Researcher: The target is large ribosomal subunit protein eL18: MPPNPTGPTNVELRMLIRFLRRAANEYKAAIWDYVADLLEKPTRRRVEVNVGKINRLVNDGDVVVVPGKVLGYGVLSKRVTIAAWSFSRGALDAIKKAGAEAITIPELVRRNNKGSNVKIII

The starting nanobody, numbered sequentially rather than by an antibody scheme, is: EVQLVESGGGLVQPGGSLRLSCAASGFDLNDYSMYWVRQAPGKGLEWVSEIIAIFDYWKYADSVEGRFTISRDNAKNTLYLQMNSLRPEDTAVYYCAKADFDKPGDVNYIDSRGQGTLVTVSS

Computed backbone of the complex, before any changes:
């Protein structure tokens, strides 16, 4: 008997992963399967990205998905739309200050079913 | 026991509005896709709108987008459909329905639905 099943134990995260698998199939968009794969990693291996890294990798008007948590270290100066599993309070403050937008991953799927021109930041 | 009870239907003129309610019991709305579907006289079920409440994720059929709004009240475990700018082709029995959210947004995957509420749009 495994004492802790592999994969996420958070019910909401498991539901998000299942949702992304549905979206990948429904919209024929492999990006959502890939995001789901990254979210399925054990907690210690999940993606964590600081706003400073996002700032370095994007241009104004870009849309990005972080398949994990966005953290507040560094400076965000670009007006980017950032979708992620979660945001630290520092990240939310930095995003608001930059005039950027923080959204959920399901909201990104709703806005852009195929994930066209979405950058994945790990 | 799972129960879905629709209400709020009635007769309305073209251009009018109605608000449908669906009281749910026996399950947590957060665990499922919730749908409004409708059946016009002599027709099959038509998907209208979906909400996955835990994600605040929603979508609409093209024929109703911009006119209908799906929503919920967490405290009352109740689903709503606000229908504006109603047209004669919106005449149907409206059903509130639940399904596993990882299934396609399709009437064929509905687990449960209520008895329906009739909306008639006519002069």
């Amino acid at each position: 008997m495994p004492p802790n099943p592999t994969g996420p134990t958070n019910v909401e995260l498991r539901m998000l992963i299942r949702f992304l698998r549905r979206a990948a199939n429904e919209y024929k968009a492999a990006i959502w399967d890939y995001v789901a794969d990254l979210l399925e990693k054990p907690t210690r291996r999940r993606v964590e990205v600081n706003v400073g890294k996002i700032n370095r990798l994007v241009n104004d008007g870009d849309v990005v998905v972080v398949p994990g948590k966005v953290l507040g270290y560094g400076v965000l100066s670009k007006r980017v739309t950032i979708a992620a599993w979660s945001f630290s309070r520092g990240a939310l403050d930095a995003i608001k200050k930059a005039g950027a937008e923080a959204i959920t991953i399901p909201e990104l799927v709703r806005r852009n079913n195929k994930g066209s021109n979405v950058k994945i930041i790990i | 026991e799972v129960q879905l009870v629709e209400s709020g239907g009635g007769l309305v003129q073209p251009g009018g509005s109605l608000r449908l309610s669906c009281a749910a019991s026996g399950f947590d709305l957060n665990d499922y896709s919730m749908y409004w579907v409708r059946q016009a006289p002599g027709k099959g079920l038509e998907w209208v709108s979906e909400i996955i409440a835990i994600f605040d994720y929603w979508k609409y059929a093209d024929s109703v987008e911009g006119r209908f709004t799906i929503s919920r009240d967490n405290a009352k475990n109740t689903l709503y459909l606000q229908m504006n700018s109603l047209r004669p082709e919106d005449t149907a029995v409206y059903y509130c329905a639940k399904a596993d959210f990882d299934k396609p947004g399709d009437v064929n995957y509905i687990d449960s639905r209520g008895q329906g509420t009739l909306v008639t749009v006519s002069s």

Modeller: Every structure and binding effect we discuss is computed, not measured.

Researcher: Should the G105P mutant bind worse than the starting design?

Modeller: No, it is predicted to bind far better, and becomes our reference. Glycine and proline at this CDR3 position both only graze the target's R22 and E26, but the neighbouring binder residue P104 now rests against E26. Proline may help by stiffening the loop in a suitable shape.

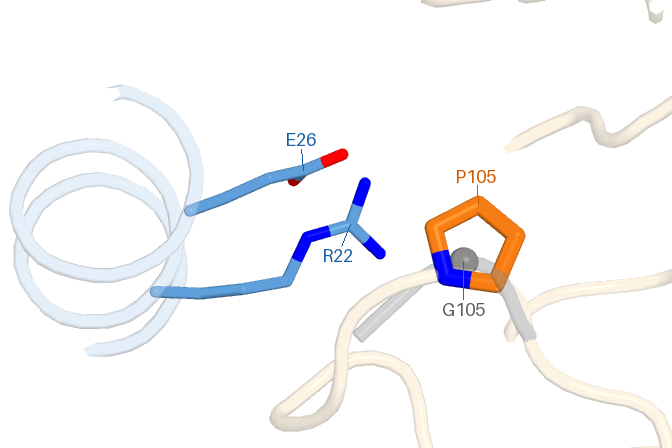
G105P is shown with the old residue in gray, the new one in orange, and target R22 and E26 in blue. Here and below, any dashes link polar atoms that lie close in one sampled model; the description keeps to bonds found in a majority of the models.

Researcher: What does F55Y do to binding?

Modeller: Decline, and the predicted drop is large. F55 in CDR2 sits against a nonpolar patch formed by the target's M15, L16, F19 and P106. The tyrosine mutant cannot be placed reliably, perhaps because its added hydroxyl is costly to bury there.

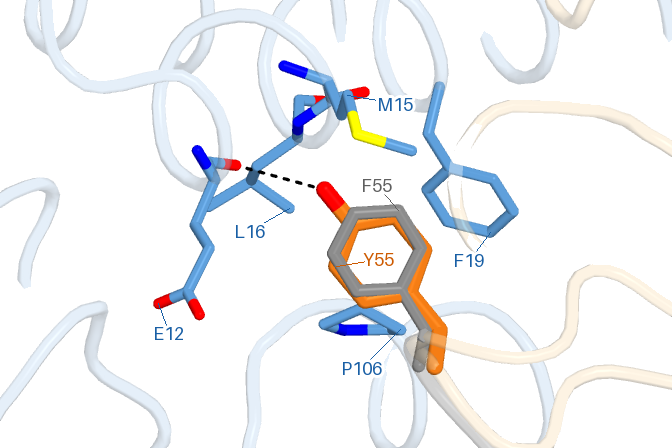
F55Y is shown with target E12, M15, L16, F19 and P106.

Researcher: If we make N30D, F55L and F101I, do we lose affinity?

Modeller: Yes, predicted affinity falls. In CDR1, D30 loses asparagine's faint contact with target M15. L55 no longer reaches target P106, while I101 in CDR3 gives up packing against target R18 and a backbone hydrogen bond to target R22. Binder Y57 also loses its hydrogen bond to target Y27. This mutant alone cannot apportion the blame.

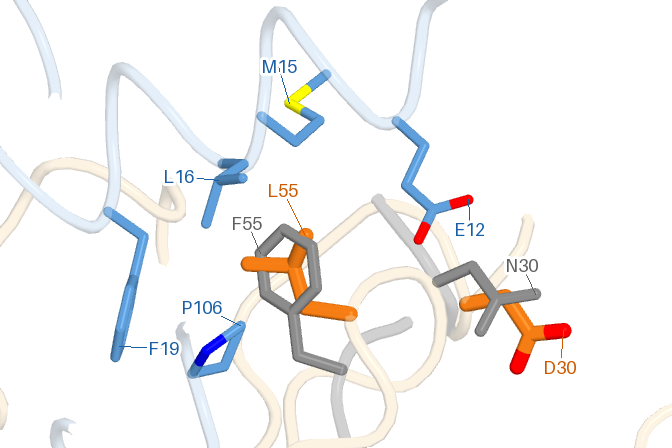
F55L and N30D are shown with target E12, M15, L16, F19 and P106.

Researcher: Should I52E, K59Y and F101R together bind worse than the reference?

Modeller: Yes, far worse by prediction, with no trustworthy bound structure. In the reference, binder I52 and F101 both lie against target F19, and K59 in CDR2 bonds to target E26 and Y27. Putting charges beside that nonpolar ring while removing a salt bridge could be costly on both counts.

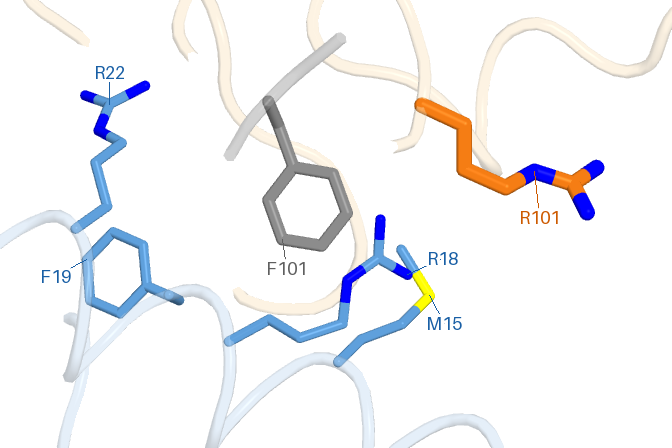
F101R is laid onto the reference pose, with target M15, R18, F19 and R22.

Researcher: Give me a verdict on E50W with I54Y and K59L.

Modeller: Decline, predicted to be steep. These CDR2 changes remove the salt bridges from binder E50 to target R22 and from binder K59 to target E26, and enlarge the side chain lying against target E12 and M15. Lost charge pairing or crowding may be responsible, but the mutant's placement is too uncertain to tell.

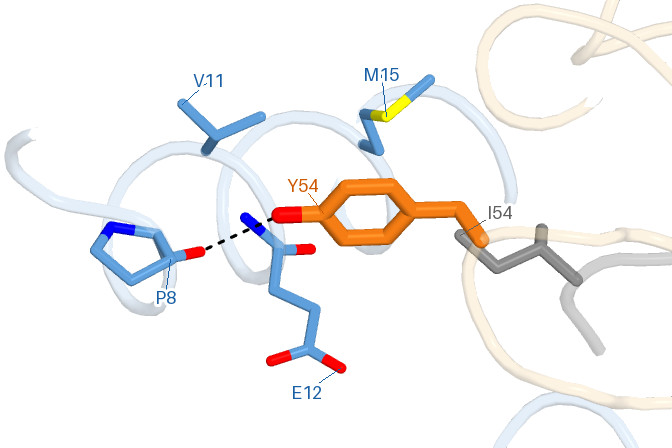
I54Y is shown with target P8, V11, E12 and M15.

Researcher: Does F55L alone cost us affinity?

Modeller: No, we gain predicted affinity, and this becomes the reference. Here leucine keeps phenylalanine's contacts with target M15, L16, F19 and P106, and binder I54 now reaches target V11. Hydrogen bonds from binder Y57 and the F101 backbone are lost, so the smaller side chain may allow a fit that outweighs them.

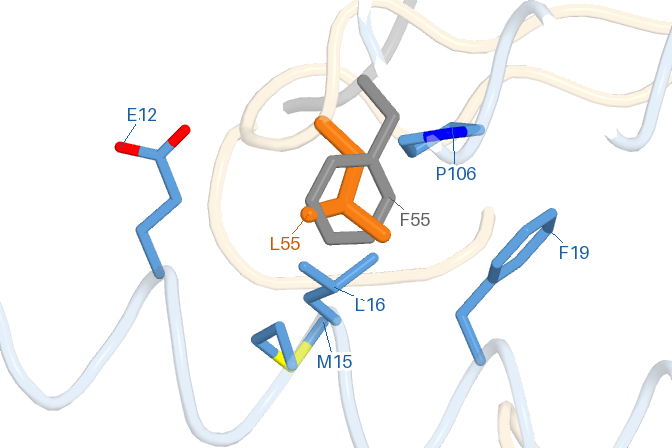
F55L is shown with target E12, M15, L16, F19 and P106.

Researcher: We are choosing what to keep, so should adding F101I weaken binding?

Modeller: Yes, it is expected to bind worse than the reference. Phenylalanine spans the target's M15, R18 and F19, whereas isoleucine misses R18. Being smaller and branched close to the backbone, it probably covers this face of the helix less well.

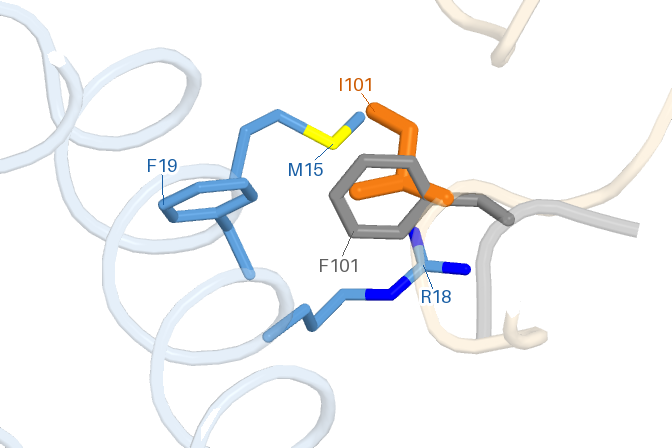
F101I is shown with target M15, R18 and F19.

Researcher: Sum up the binding effect of Y57W.

Modeller: None, or nearly none, in the prediction, so Y57 stays. Both rings at this CDR2 position lie against target F19, P106 and R110. Tryptophan adds target V109, and binder D56 gains a backbone hydrogen bond to R110. There seems to be room for the larger ring, but the extra contacts bring no clear benefit.

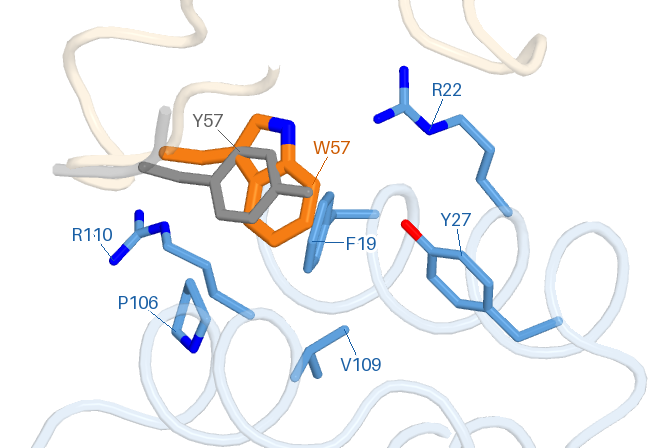
Y57W is shown with target F19, P106, V109 and R110.

Researcher: If we make D28S, F101L and P105R, does affinity drop?

Modeller: No, computed affinity rises, and all three enter the reference. Position 28 in CDR1 has no stable target contact either way. L101 keeps target M15, R18 and F19 and adds R22. R105, although near that positively charged R22, forms a salt bridge with target E26 and a hydrogen bond to target Y27, taking over both from binder K59. Binder P104 leaves E26, while binder D100 gains a salt bridge to target R18. The CDR3 changes are plausible causes, but neither is isolated.

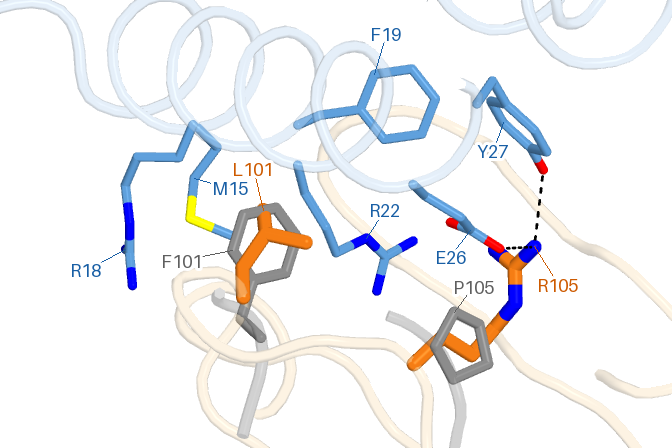
F101L and P105R are shown with target M15, R18, F19, R22, E26 and Y27.

Researcher: Should K103R bind worse than the reference?

Modeller: No, it is predicted to bind about the same, and we keep lysine. K103 in CDR3 only brushes target R22, and arginine makes no lasting contact. A swap that preserves charge at the rim of the interface apparently matters little.

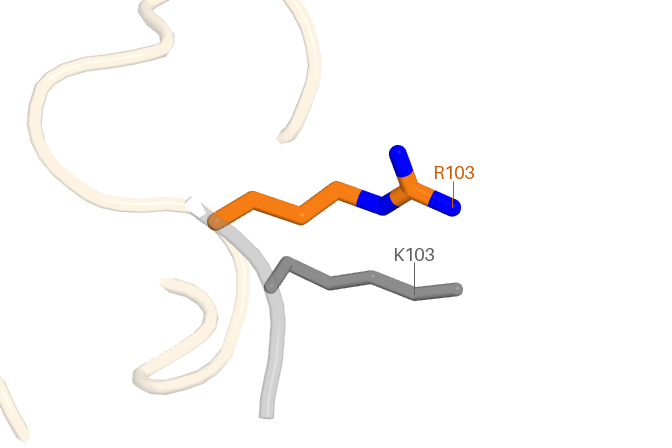
K103R is shown with no target residue close enough to draw.

Researcher: What is the word for Y35Q?

Modeller: Decline, a large one by prediction, with no dependable pose. Y35 in CDR1 hardly touches target R22, so direct contacts don't explain it. The ring might instead support the nanobody's own binding loops.

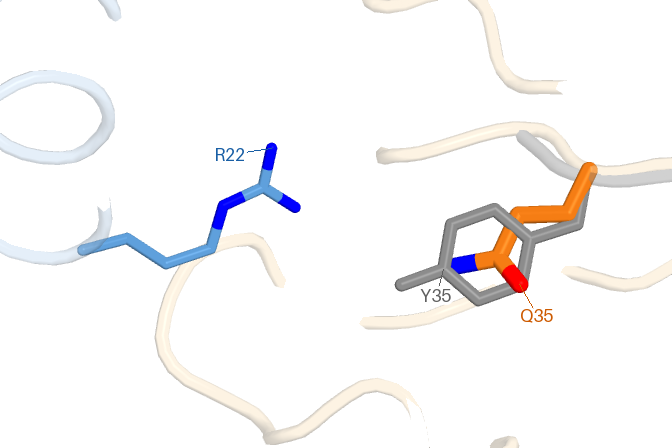
Y35Q is laid onto the reference pose, with target R22.

Researcher: Do we lose affinity with N30D, L101I and R105P?

Modeller: Yes, modelled affinity falls sharply. Proline cannot make arginine's bonds to target E26 and Y27, and binder K59 recovers only the one to Y27. I101 loses contact with target R22, D30 loses a faint touch on target M15, and binder D100 no longer pairs with target R18. The lost salt bridges may well contribute. Proline's earlier advantage at 105 is over glycine, which need not make it preferable to arginine.

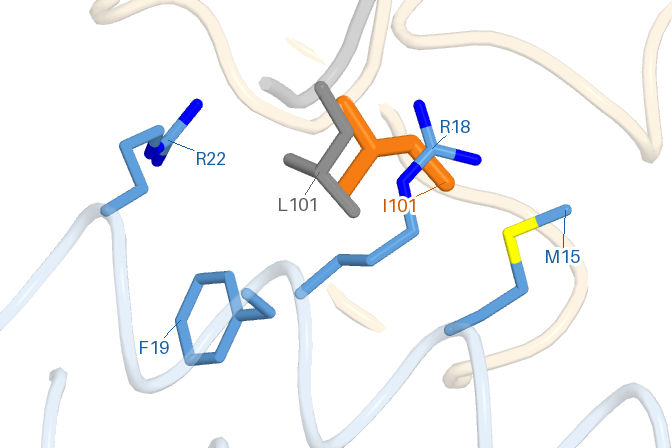
L101I is shown with target M15, R18, F19 and R22.

Researcher: Would you expect D31S, L55W and D102W to bind worse than the reference?

Modeller: Yes, far worse in the prediction, and the bound arrangement is unclear. In the reference, D31 in CDR1 skims target V11, M15 and R18, binder L55 fills the nonpolar patch, and D102 in CDR3 forms a salt bridge with R18. Tryptophan may be too bulky at 55, and it removes the charge at 102, but these effects cannot be separated here.

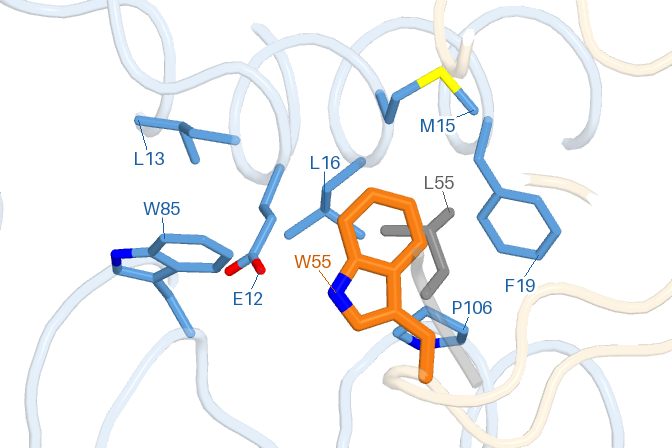
L55W is shown with target residues including M15, L16, F19, W85 and P106.

Researcher: Describe the effect of Y35H.

Modeller: None, essentially, as computed, so the reference stands. Histidine loses even tyrosine's slight contact with target R22. Set beside the glutamine result, this suggests that an aromatic ring at 35 matters more than touching the target.

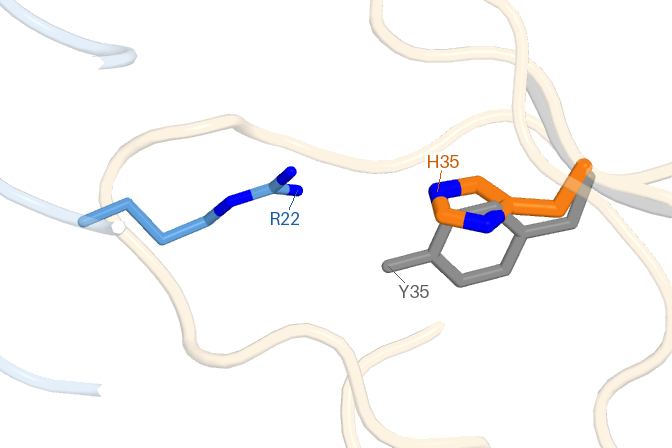
Y35H is shown with target R22.

Researcher: If we make D102Y, do we lose affinity?

Modeller: Yes, predicted affinity falls a long way, and no convincing pose emerges. Aspartate pairs with the positive charge of target R18, which neutral tyrosine cannot do. As this change comes alone, it is good reason to suspect that the salt bridge is important.

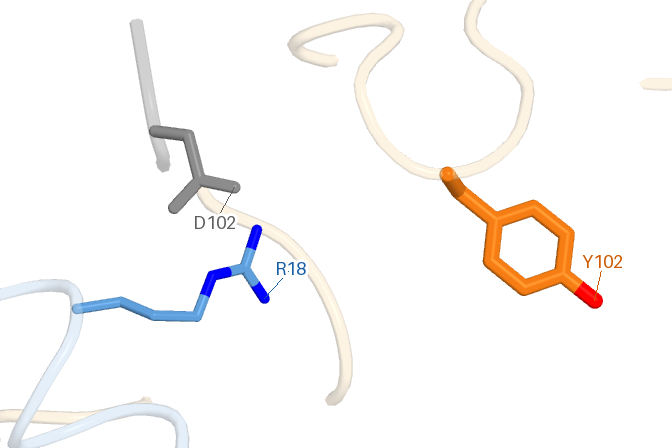
D102Y is laid onto the reference pose, with target R18.

Researcher: Should L55G bind worse than the reference?

Modeller: Yes, it is predicted to bind far worse, and its position on the target is uncertain. Glycine removes the side chain that meets target M15, L16, F19 and P106, probably leaving a gap. Leucine's advantage over phenylalanine does not mean that smaller is always better.

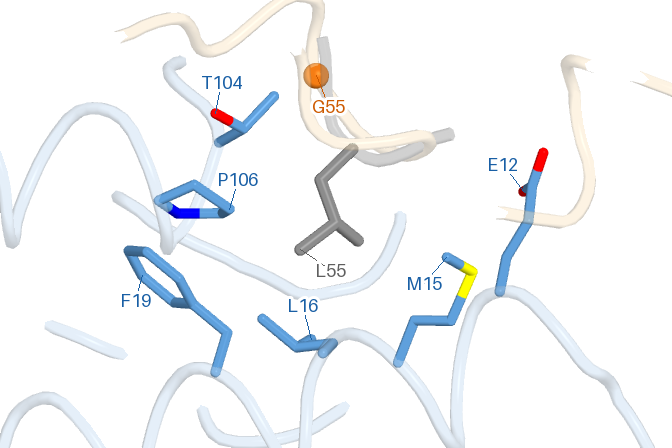
L55G is shown with target residues including M15, L16, F19 and P106.

Researcher: And a verdict on N30D, I54K and L101I?

Modeller: Decline, according to the prediction. D30 still grazes target M15, but K54 loses target V11 while keeping E12 and M15, and I101 again loses target R22. The salt bridge from binder D100 to target R18 disappears, though binder Y35 gains a hydrogen bond to R22. Thinner packing and the lost charge pair could explain it, without singling out one change.

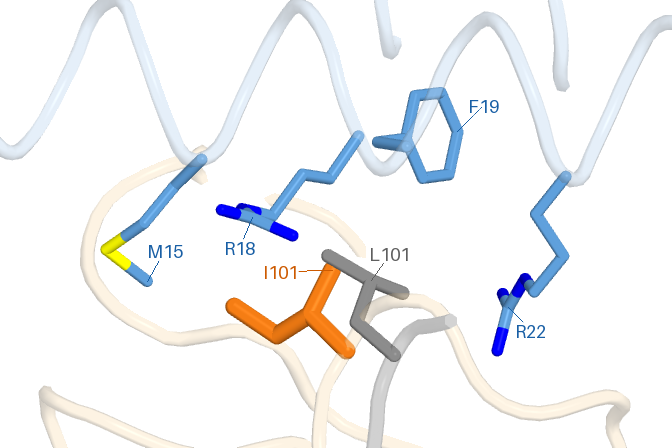
L101I is shown with target M15, R18, F19 and R22.

Researcher: Which design comes out best overall?

Modeller: The one carrying D28S, F55L, F101L and G105R relative to the start. It is predicted to bind far better than the starting nanobody, with a confidently modelled interface.

Its sequence is: EVQLVESGGGLVQPGGSLRLSCAASGFSLNDYSMYWVRQAPGKGLEWVSEIIAILDYWKYADSVEGRFTISRDNAKNTLYLQMNSLRPEDTAVYYCAKADLDKPRDVNYIDSRGQGTLVTVSS

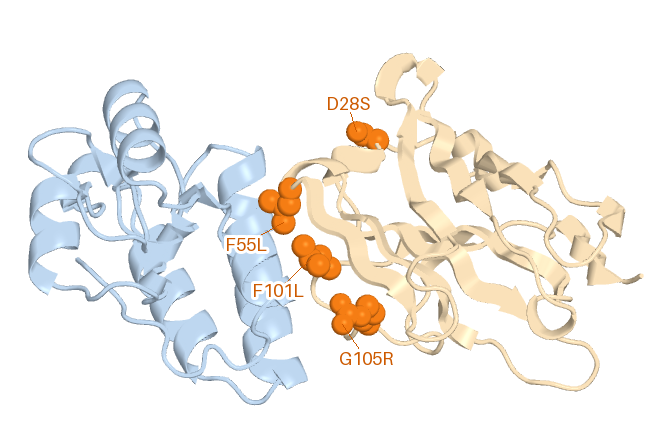
The whole final complex is shown with the target in pale blue, the binder in pale orange, and side chains that differ from the start as orange spheres.

Researcher: So what does this target want from a binder?

Modeller: The predictions favor a closely fitted nonpolar core over the target's helical M15 and F19, extending to L16 and P106. The binder supplies it through I52, I54, L55, Y57 and L101. Position 55 does best with leucine, accepts phenylalanine, and fares badly with tyrosine or glycine. Position 57 takes tyrosine or tryptophan. At 101, isoleucine does worse than phenylalanine, while leucine is supported only as part of a combined change.

Around that core, they favor complementary charges: binder E50 against target R22, binder D100 and D102 against target R18, and binder R105 reaching target E26 and Y27. They also favor a ring at binder position 35, whereas 103 accepts either lysine or arginine. They argue against losing the acid at 102 and, less certainly because the changes come in groups, against putting charges in the nonpolar core or replacing salt-bridging residues with bulky uncharged ones.